How can an antibody grip a surface where greasy side chains lie among charged ones? It has to cover the nonpolar patches without leaving buried charges short of partners. That is the problem posed by this target, an archaeal helix-turn-helix type 11 domain-containing protein.

Target sequence: MGFENLSKLERQLYEYIKRNDFVTTPWSTARAAQHLGVSREEVYKALAKLTKEIRDNIWIFYHDGALRVVAE

Starting antibody Fv: VH: QVQLVQSGAEVKKPGASVKVSCKASGYNFSDDPMHWVRQAPGQGLEWMGYIFPILELRNYHQNFKDRVTMTRDTSISTAYMELSRLRSDDTAVYYCARVQSDDTIEKGLSPWGQGTTVTVSS VL: DIVMSQSPSSLSASVGDRVTITCKSSQSIYSSFYKKNLLAWYQQKPGKSPKLLIYWASNRASGVPDRFSGSGSGTDFTLTISSLQPEDFATYYCQQYYNGETFGQGTKLEIK

The two are predicted to dock like this:
């Protein structure tokens, strides 16, 4: 449990979230997948892993018709 | 082609629990939130909450927060809603419904399951 | 919760009539980011599950006849059936999904 348990892809996803404001700008799994060069399924699995391994550093909530994602 | 098939009718006594299943087909079950909505006899639709299967993200309406549990089994594309400490006024038809979305934005609930009648009587 | 108030609670109409049903939200449900009103309309026939008719206030769902239309913005919304057909006698619900999920109390449309 923690950052040391993250794969390369999961760390890259965390940094992508951290560098962007995905509360004001809508989260798009498709755009994240394009940015990272992976499938939408791989992005969703990576997001799920982040919520388990670094739950104190990532917040995901579904609100206002869309998924919102914050990394700290 | 998208289909939601729910478990059969249940008759329960006050104080018991009920667990309703909703099996999905025709889409990637993990990718869309699944909502639960109930309808008491002769009444309107009452939103209970949702689960987003792949993220295990849950959001319950305050009226059910202490008594409802929403779970899923992604290996069989099935969502579950369990309501505990049943009362007679929990008698209703319980529906599952998938969020239809366009990329990130919700369009509404489509399709709906056929409904599961839960009757709570002494 | 955002309260959704429908009007009327019931109405009677004849085949061929133009019918309007209104839905008012207790606060704006317009998303400035998406530039959409996060409102849906559903049709429910007795003994059946609801069917999505309209999303984003004015977009018809797939397979919905063009006699159904939605309009409105902010807090005031209308479902219109331009020429009522026998199969349109049902209960209609509006729903907001801007903050949480709330249904209107329903409007029962009966044959006159």
């Amino acid at each position: 449990m923690g950052f040391e348990n993250l794969s390369k892809l999961e760390r890259q996803l965390y940094e992508y979230i951290k560098r962007n404001d995905f509360v004001t700008t809508p989260w798009s799994t498709a755009r994240a997948a394009q940015h990272l060069g992976v499938s939408r399924e791989e992005v969703y699995k990576a997001l799920a892993k982040l919520t388990k391994e670094i739950r104190d550093n990532i917040w995901i909530f579904y609100h206002d018709g869309a998924l919102r994602v914050v990394a700290e | 082609q998208v289909q939601l098939v729910q478990s059969g009718a249940e008759v329960k006594k006050p104080g018991a629990s009920v667990k309703v299943s909703c099996k999905a087909s025709g889409y990637n079950f993990s990718d869309d939130p699944m909502h639960w909505v109930r309808q008491a006899p002769g009444q309107g639709l009452e939103w209970m909450g949702y689960i987003f299967p792949i993220l295990e993200l849950r959001n319950y309406h305050q009226n059910f927060k202490d008594r409802v549990t929403m779970t899923r089994d992604t290996s069989i594309s099935t969502a579950y809603m369990e309501l505990s400490r049943l009362r007679s006024d929990d008698t209703a038809v319980y529906y599952c419904a998938r969020v239809q979305s366009d990329d990130t934005i919700e369009k509404g609930l489509s399709p709906w399951g056929q409904g599961t009648t839960v009757t709570v009587s002494s | 919760d955002i309260v959704m108030s429908q009007s009327p609670s019931s109405l009677s109409a004849s085949v061929g009539d133009r019918v309007t049903i209104t839905c008012k939200s207790s606060q704006s449900i317009y998303s400035s980011f998406y530039k959409k009103n996060l409102l849906a309309w559903y049709q429910q026939k007795p003994g059946k599950s609801p069917k999505l008719l309209i999303y984003w206030a004015s977009n018809r769902a797939s397979g919905v006849p063009d006699r159904f239309s939605g309009s409105g913005s902010g807090t005031d919304f209308t479902l219109t059936i331009s020429s009522l057909q026998p199969e349109d006698f049902a209960t209609y619900y509006c729903q907001q999904y801007y903050n949480g999920e709330t249904f209107g109390q329903g409007t029962k449309l009966e044959i006159k």

All structures, and all verdicts on whether binding rises, falls or holds, are computed rather than measured. Antibody residues carry VH or VL and are numbered sequentially along each chain; residues without a prefix are the target's. Each mutant is built on, and compared with, the best design so far, called the baseline.

## Mutant 1: VH D31L and VH Y50L

These changes lie in CDR-H1 and CDR-H2 of a starting design that cannot be placed reliably on the target. If only gains in binding are worth paying for, does the pair qualify?

It qualifies: predicted binding rises sharply, and this becomes the baseline. VH L31 rests against E41 and Y44, and VH L50 against Y62. Removing an acid near E41 may help, as may a smaller side chain beside Y62, but the credit cannot be divided.

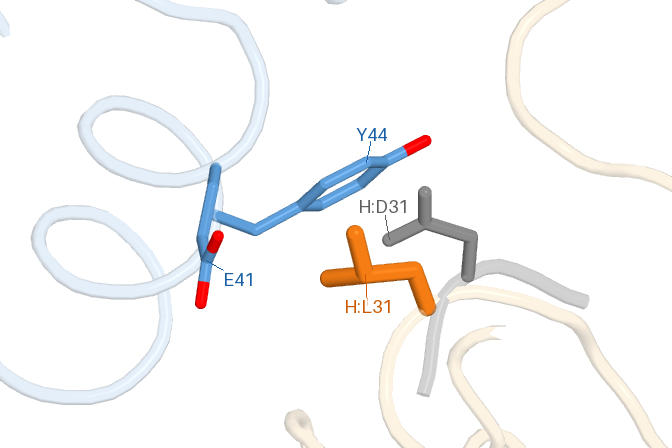
VH D31L beside E41 and Y44, with the old side chain gray, the new one orange and target residues blue. The close-ups each come from a single predicted structure, whose polar contacts are dashed; the description keeps to bonds found in a majority of the models.

## Mutant 2: VH I54L

VH I54, in CDR-H2, lies against Y44 and K45 on a target helix. Is VH I54L an improvement over the baseline?

No, it is predicted to be a long step backward, with no dependable binding pose. Leucine matches isoleucine in size and greasiness, so the position of the branch probably matters.

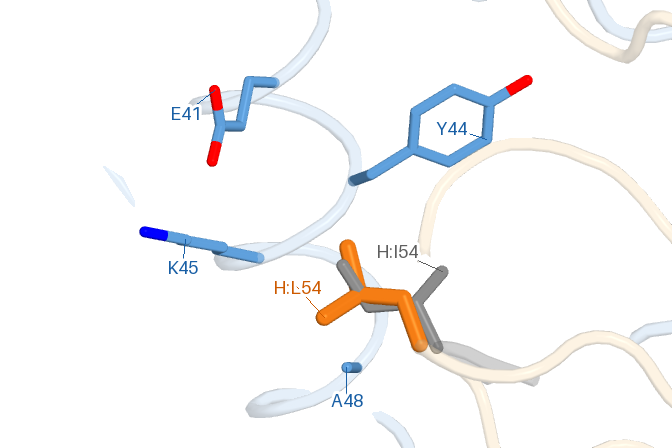
VH I54L with E41, Y44, K45 and A48.

## Mutant 3: VH F52T

The ring of VH F52, in CDR-H2, contacts Y44 and L67. What does VH F52T do to complex formation?

Complex formation is predicted to be strongly disfavoured, and the antibody's placement becomes uncertain. A small, polar threonine presumably cannot span the nonpolar surface that the ring covers.

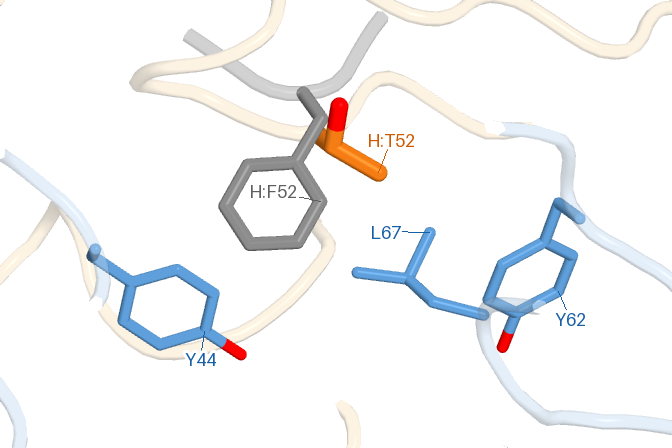
VH F52T with Y44, Y62 and L67.

## Mutant 4: VH I54D

VH I54D puts an acid where isoleucine meets Y44 and K45. Is it an upgrade or a downgrade?

A large predicted downgrade, leaving no reliable pose. Any attraction to K45 apparently fails to repay the loss of hydrophobic contact.

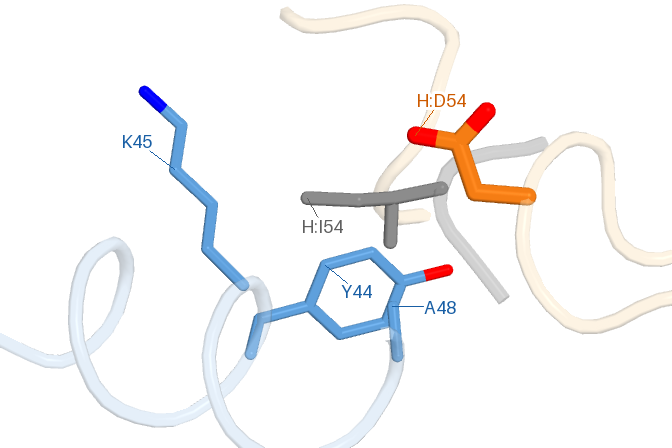
VH I54D with Y44, K45 and A48.

## Mutant 5: VH N59M

VH N59, in CDR-H2, only grazes Y62. Does VH N59M earn a place on a budget reserved for better binders?

It doesn't; predicted binding is flat, and the baseline stays. Methionine also just brushes Y62, so it probably buries little extra surface.

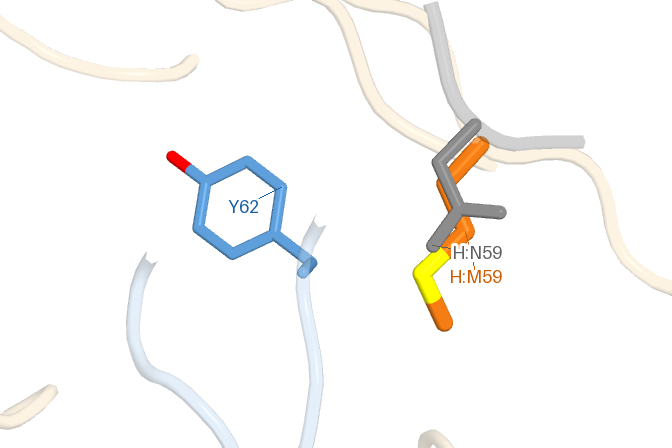
VH N59M beside Y62.

## Mutant 6: VH L31D and VH D102S

VH L31 contacts E41 and Y44, while VH D102, in CDR-H3, has no consistent partner on the target. Is VH L31D with VH D102S an improvement?

No, predicted binding falls steeply, and no trustworthy pose remains. Returning an acid to the vicinity of E41 is the likelier cause, although the serine cannot be cleared.

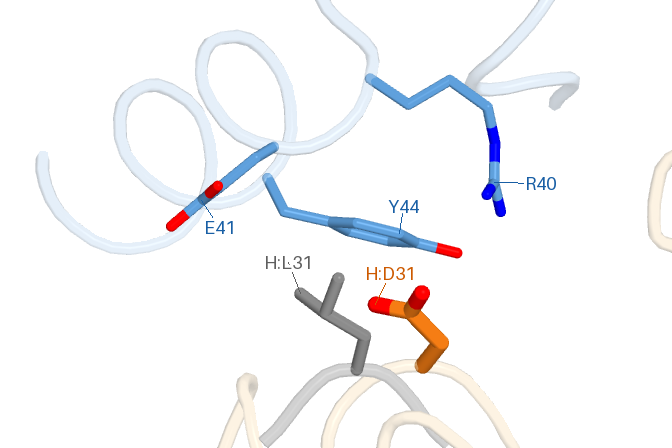
VH L31D with R40, E41 and Y44.

## Mutant 7: VH I54F and VL F33W

VH I54 touches Y44 and K45, and VL F33, in CDR-L1, touches T25, P26 and R31. How does the complex fare with both VH I54F and VL F33W?

Its formation is predicted to be heavily disfavoured, and its geometry is unresolved. Both side chains grow, so either could crowd the interface.

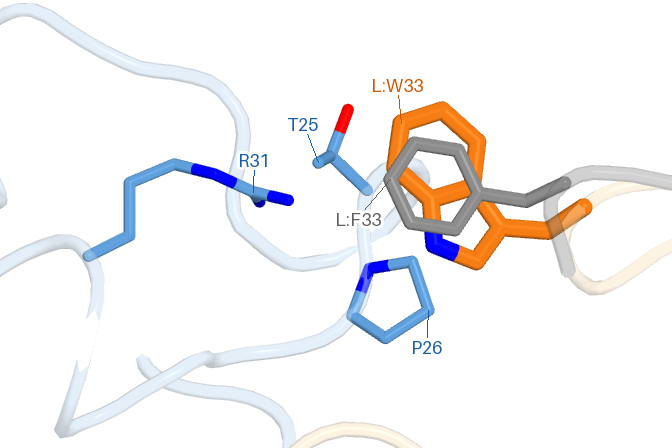
VL F33W with T25, P26 and R31.

## Mutant 8: VH L55W

VH L55, in CDR-H2, nestles against L47, A48 and I60. Is VH L55W an upgrade or a downgrade?

A severe predicted downgrade, with no settled pose. Tryptophan is probably too bulky for this hydrophobic patch.

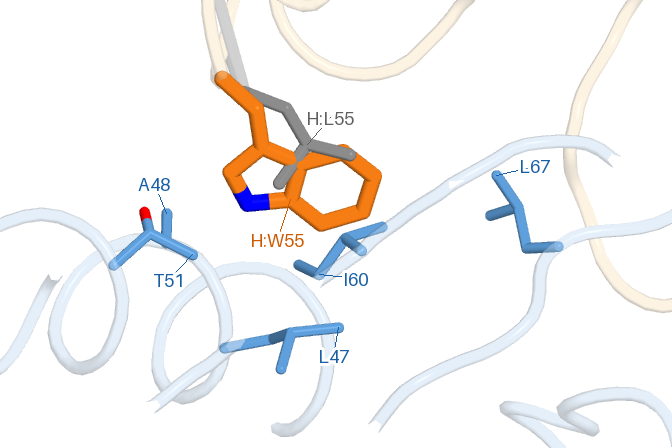
VH L55W with L47, A48, I60 and L67, the old binder laid onto the new pose.

## Mutant 9: VH D102G

VH D102 makes no lasting contact with the target. If only better binding counts, does VH D102G qualify?

It doesn't; predicted binding is about level, so the change is not kept. Glycine skims R40, VH N28 gains a hydrogen bond to E41, and VL N99 meets D64. These additions bring no evident advantage.

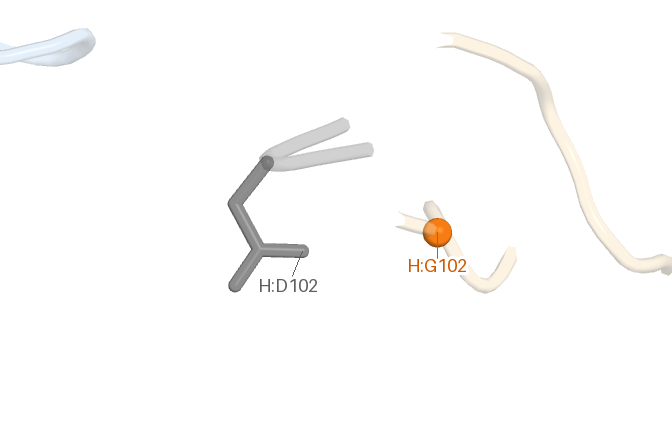
VH D102G, the old binder laid onto the new pose, with no target residue close enough to draw.

## Mutant 10: VH E56W

VH E56, in CDR-H2, lightly touches K52. Does VH E56W improve on the baseline?

No, it is a predicted step backward. Tryptophan finds no steady partner, and the change may sacrifice a loose attraction between acid and lysine.

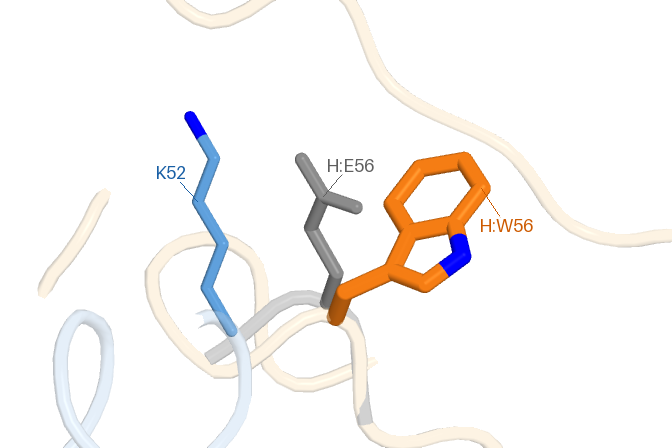
VH E56W near K52.

## Mutant 11: VH N59L

VH N59L replaces the asparagine that just reaches Y62. What happens to complex formation?

It is predicted to be essentially unaffected, and the baseline stands. Leucine does settle against Y62, but extra nonpolar contact here seems to be worth little.

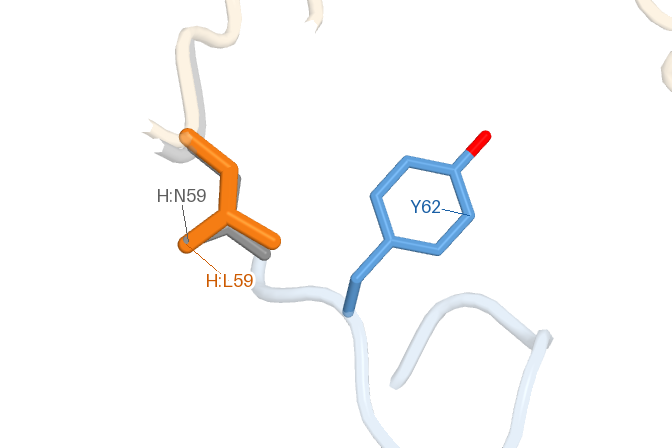
VH N59L beside Y62.

## Mutant 12: VH T104D

VH T104, in CDR-H3, makes only glancing contact with W27 and S28. Is VH T104D an upgrade or a downgrade?

A predicted upgrade, and the new baseline. Aspartate rests on T29, hydrogen-bonds to Y44 and the backbone of T29 and A30, and forms a salt bridge with R40. This cluster of donors and positive charge likely suits a carboxylate. Elsewhere, VL N99 gains contact with D64 and VL Y34 leaves P26.

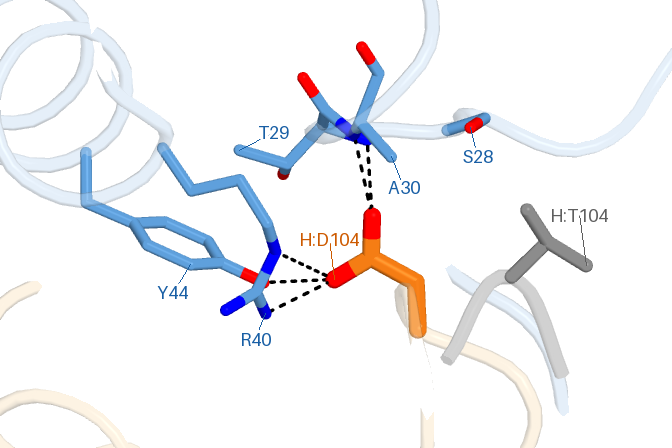
VH T104D with S28, T29, A30, R40 and Y44.

## Mutant 13: VH I54L

With VH D104 in place, VH I54 still lies against Y44 and K45. Does VH I54L qualify as a gain on this baseline?

It doesn't; predicted binding drops sharply. Leucine touches Y44, K45 and A48, but VH F52 loses its contact with Y44, and VH D104 its hydrogen bond to that tyrosine. Despite some gains elsewhere, the altered branching seems to unsettle the fit around Y44.

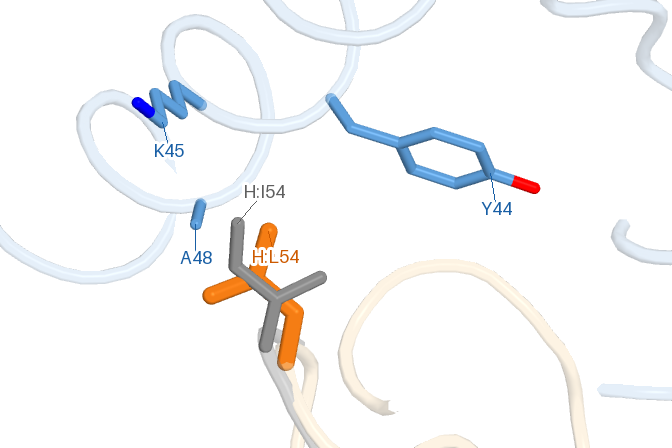
VH I54L with Y44, K45 and A48.

## Mutant 14: VH L31P and VH D104N

VH L31 covers E41 and Y44, while VH D104 engages T29, A30, R40 and Y44. Is VH L31P with VH D104N an improvement?

No, it is a major predicted setback, without a credible pose. Proline may distort CDR-H1, and asparagine cannot form a salt bridge; either could be responsible.

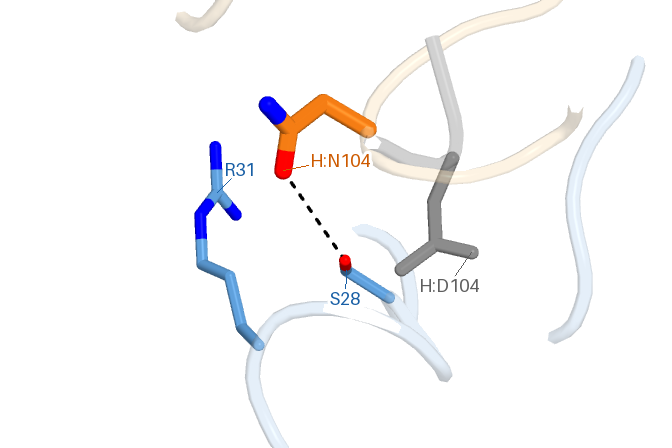
VH D104N with S28 and R31, the old binder laid onto the new pose.

## Mutant 15: VH L55I

VH L55I moves the branch in the side chain that meets L47, A48 and I60. How does complex formation respond?

It is predicted to be disfavoured. Isoleucine keeps L47 and I60 but misses A48, and contacts shift as far away as VL. Leucine's shape appears to seat the antibody better.

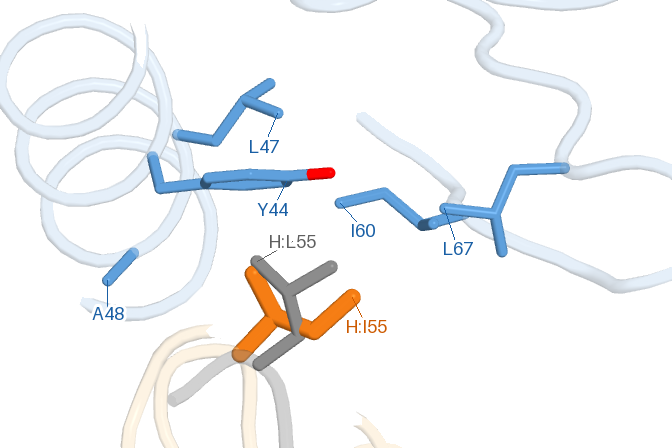
VH L55I with Y44, L47, A48, I60 and L67.

## Mutant 16: VH I54W

VH I54W puts an indole ring in place of the isoleucine on Y44 and K45. Upgrade or downgrade?

A large predicted downgrade. Tryptophan contacts Y44 and L47, while VH F52 trades Y44 for Y62, VH L55 loses L47, and VH D104 loses its hydrogen bond to Y44. The ring seems to displace its neighbours.

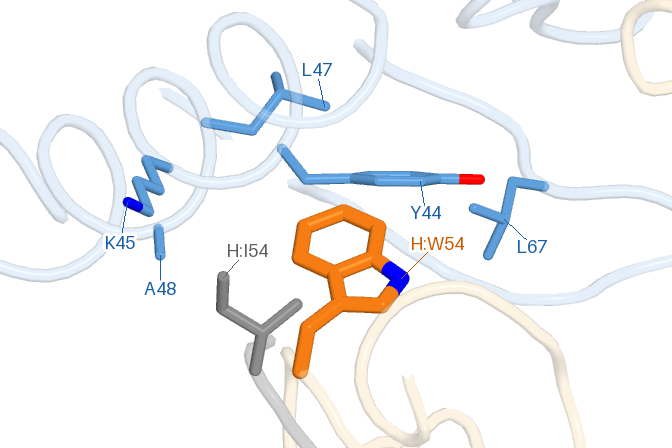
VH I54W with Y44, K45, L47, A48 and L67.

## Mutant 17: VL F33L

VL F33 lies on T25, P26 and R31. With a budget only for improvements, does VL F33L qualify?

It qualifies; predicted binding goes up, and the change is kept. Leucine contacts T24, T25, P26 and R68. Across the interface, VH E56 gains a salt bridge with K52 and VH L55 reaches Y44 and L67, although VH F52 leaves L67 and both VH L55 and VH L57 leave I60. The smaller side chain may let the whole antibody settle differently.

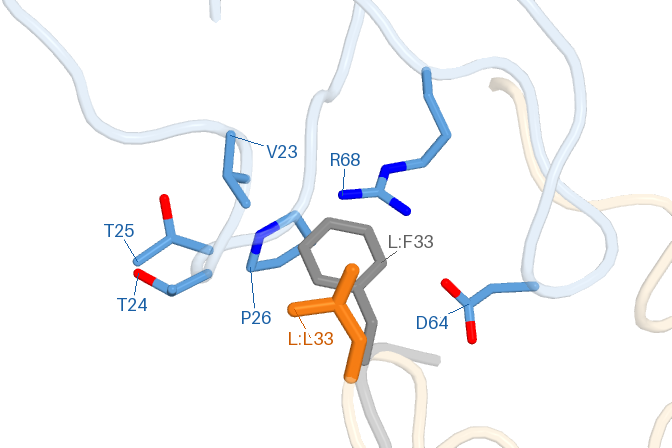
VL F33L with T24, T25, P26 and R68, the old binder laid onto the new pose.

## What this target wants

Mutant 17 is the best design overall. It carries VH D31L, VH Y50L, VH T104D and VL F33L, and is predicted to bind far better than the start.

Final sequence: VH: QVQLVQSGAEVKKPGASVKVSCKASGYNFSLDPMHWVRQAPGQGLEWMGLIFPILELRNYHQNFKDRVTMTRDTSISTAYMELSRLRSDDTAVYYCARVQSDDDIEKGLSPWGQGTTVTVSS VL: DIVMSQSPSSLSASVGDRVTITCKSSQSIYSSLYKKNLLAWYQQKPGKSPKLLIYWASNRASGVPDRFSGSGSGTDFTLTISSLQPEDFATYYCQQYYNGETFGQGTKLEIK

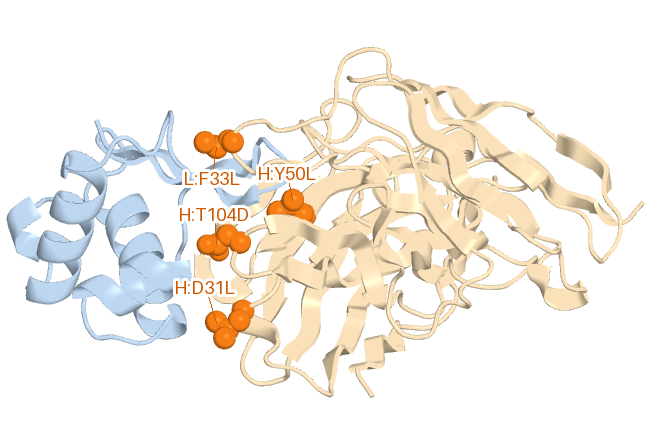
The final complex, target pale blue and antibody pale orange, with side chains that differ from the start as orange spheres.

The predictions favour closely fitted hydrophobic side chains around Y44: leucine at VH 31, phenylalanine at VH 52, isoleucine at VH 54 and leucine at VH 55. Even swapping leucine and isoleucine is costly at the last two. VH L50 and VH L57 cover Y62, though the benefit of VH L50 is never separated from that of VH L31.

They also favour acids facing donors and positive charges. In the final model, VH D104 hydrogen-bonds to W27, T29 and Y44, VH D103 now holds the salt bridge with R40, and VH E56 pairs with K52. At VL 33, leucine is preferred to phenylalanine against the T24–P26 loop. VL Y97, VL Y98 and VH E106 add backbone hydrogen bonds to the D64–G65 loop, although no mutant tests these positions.

The predictions argue against bulky rings at VH 54 to 56, a small polar residue at VH 52, and an acid at VH 54 or, probably, VH 31. The single changes tried at VH 59 and VH 102 make little difference, even when they add contacts.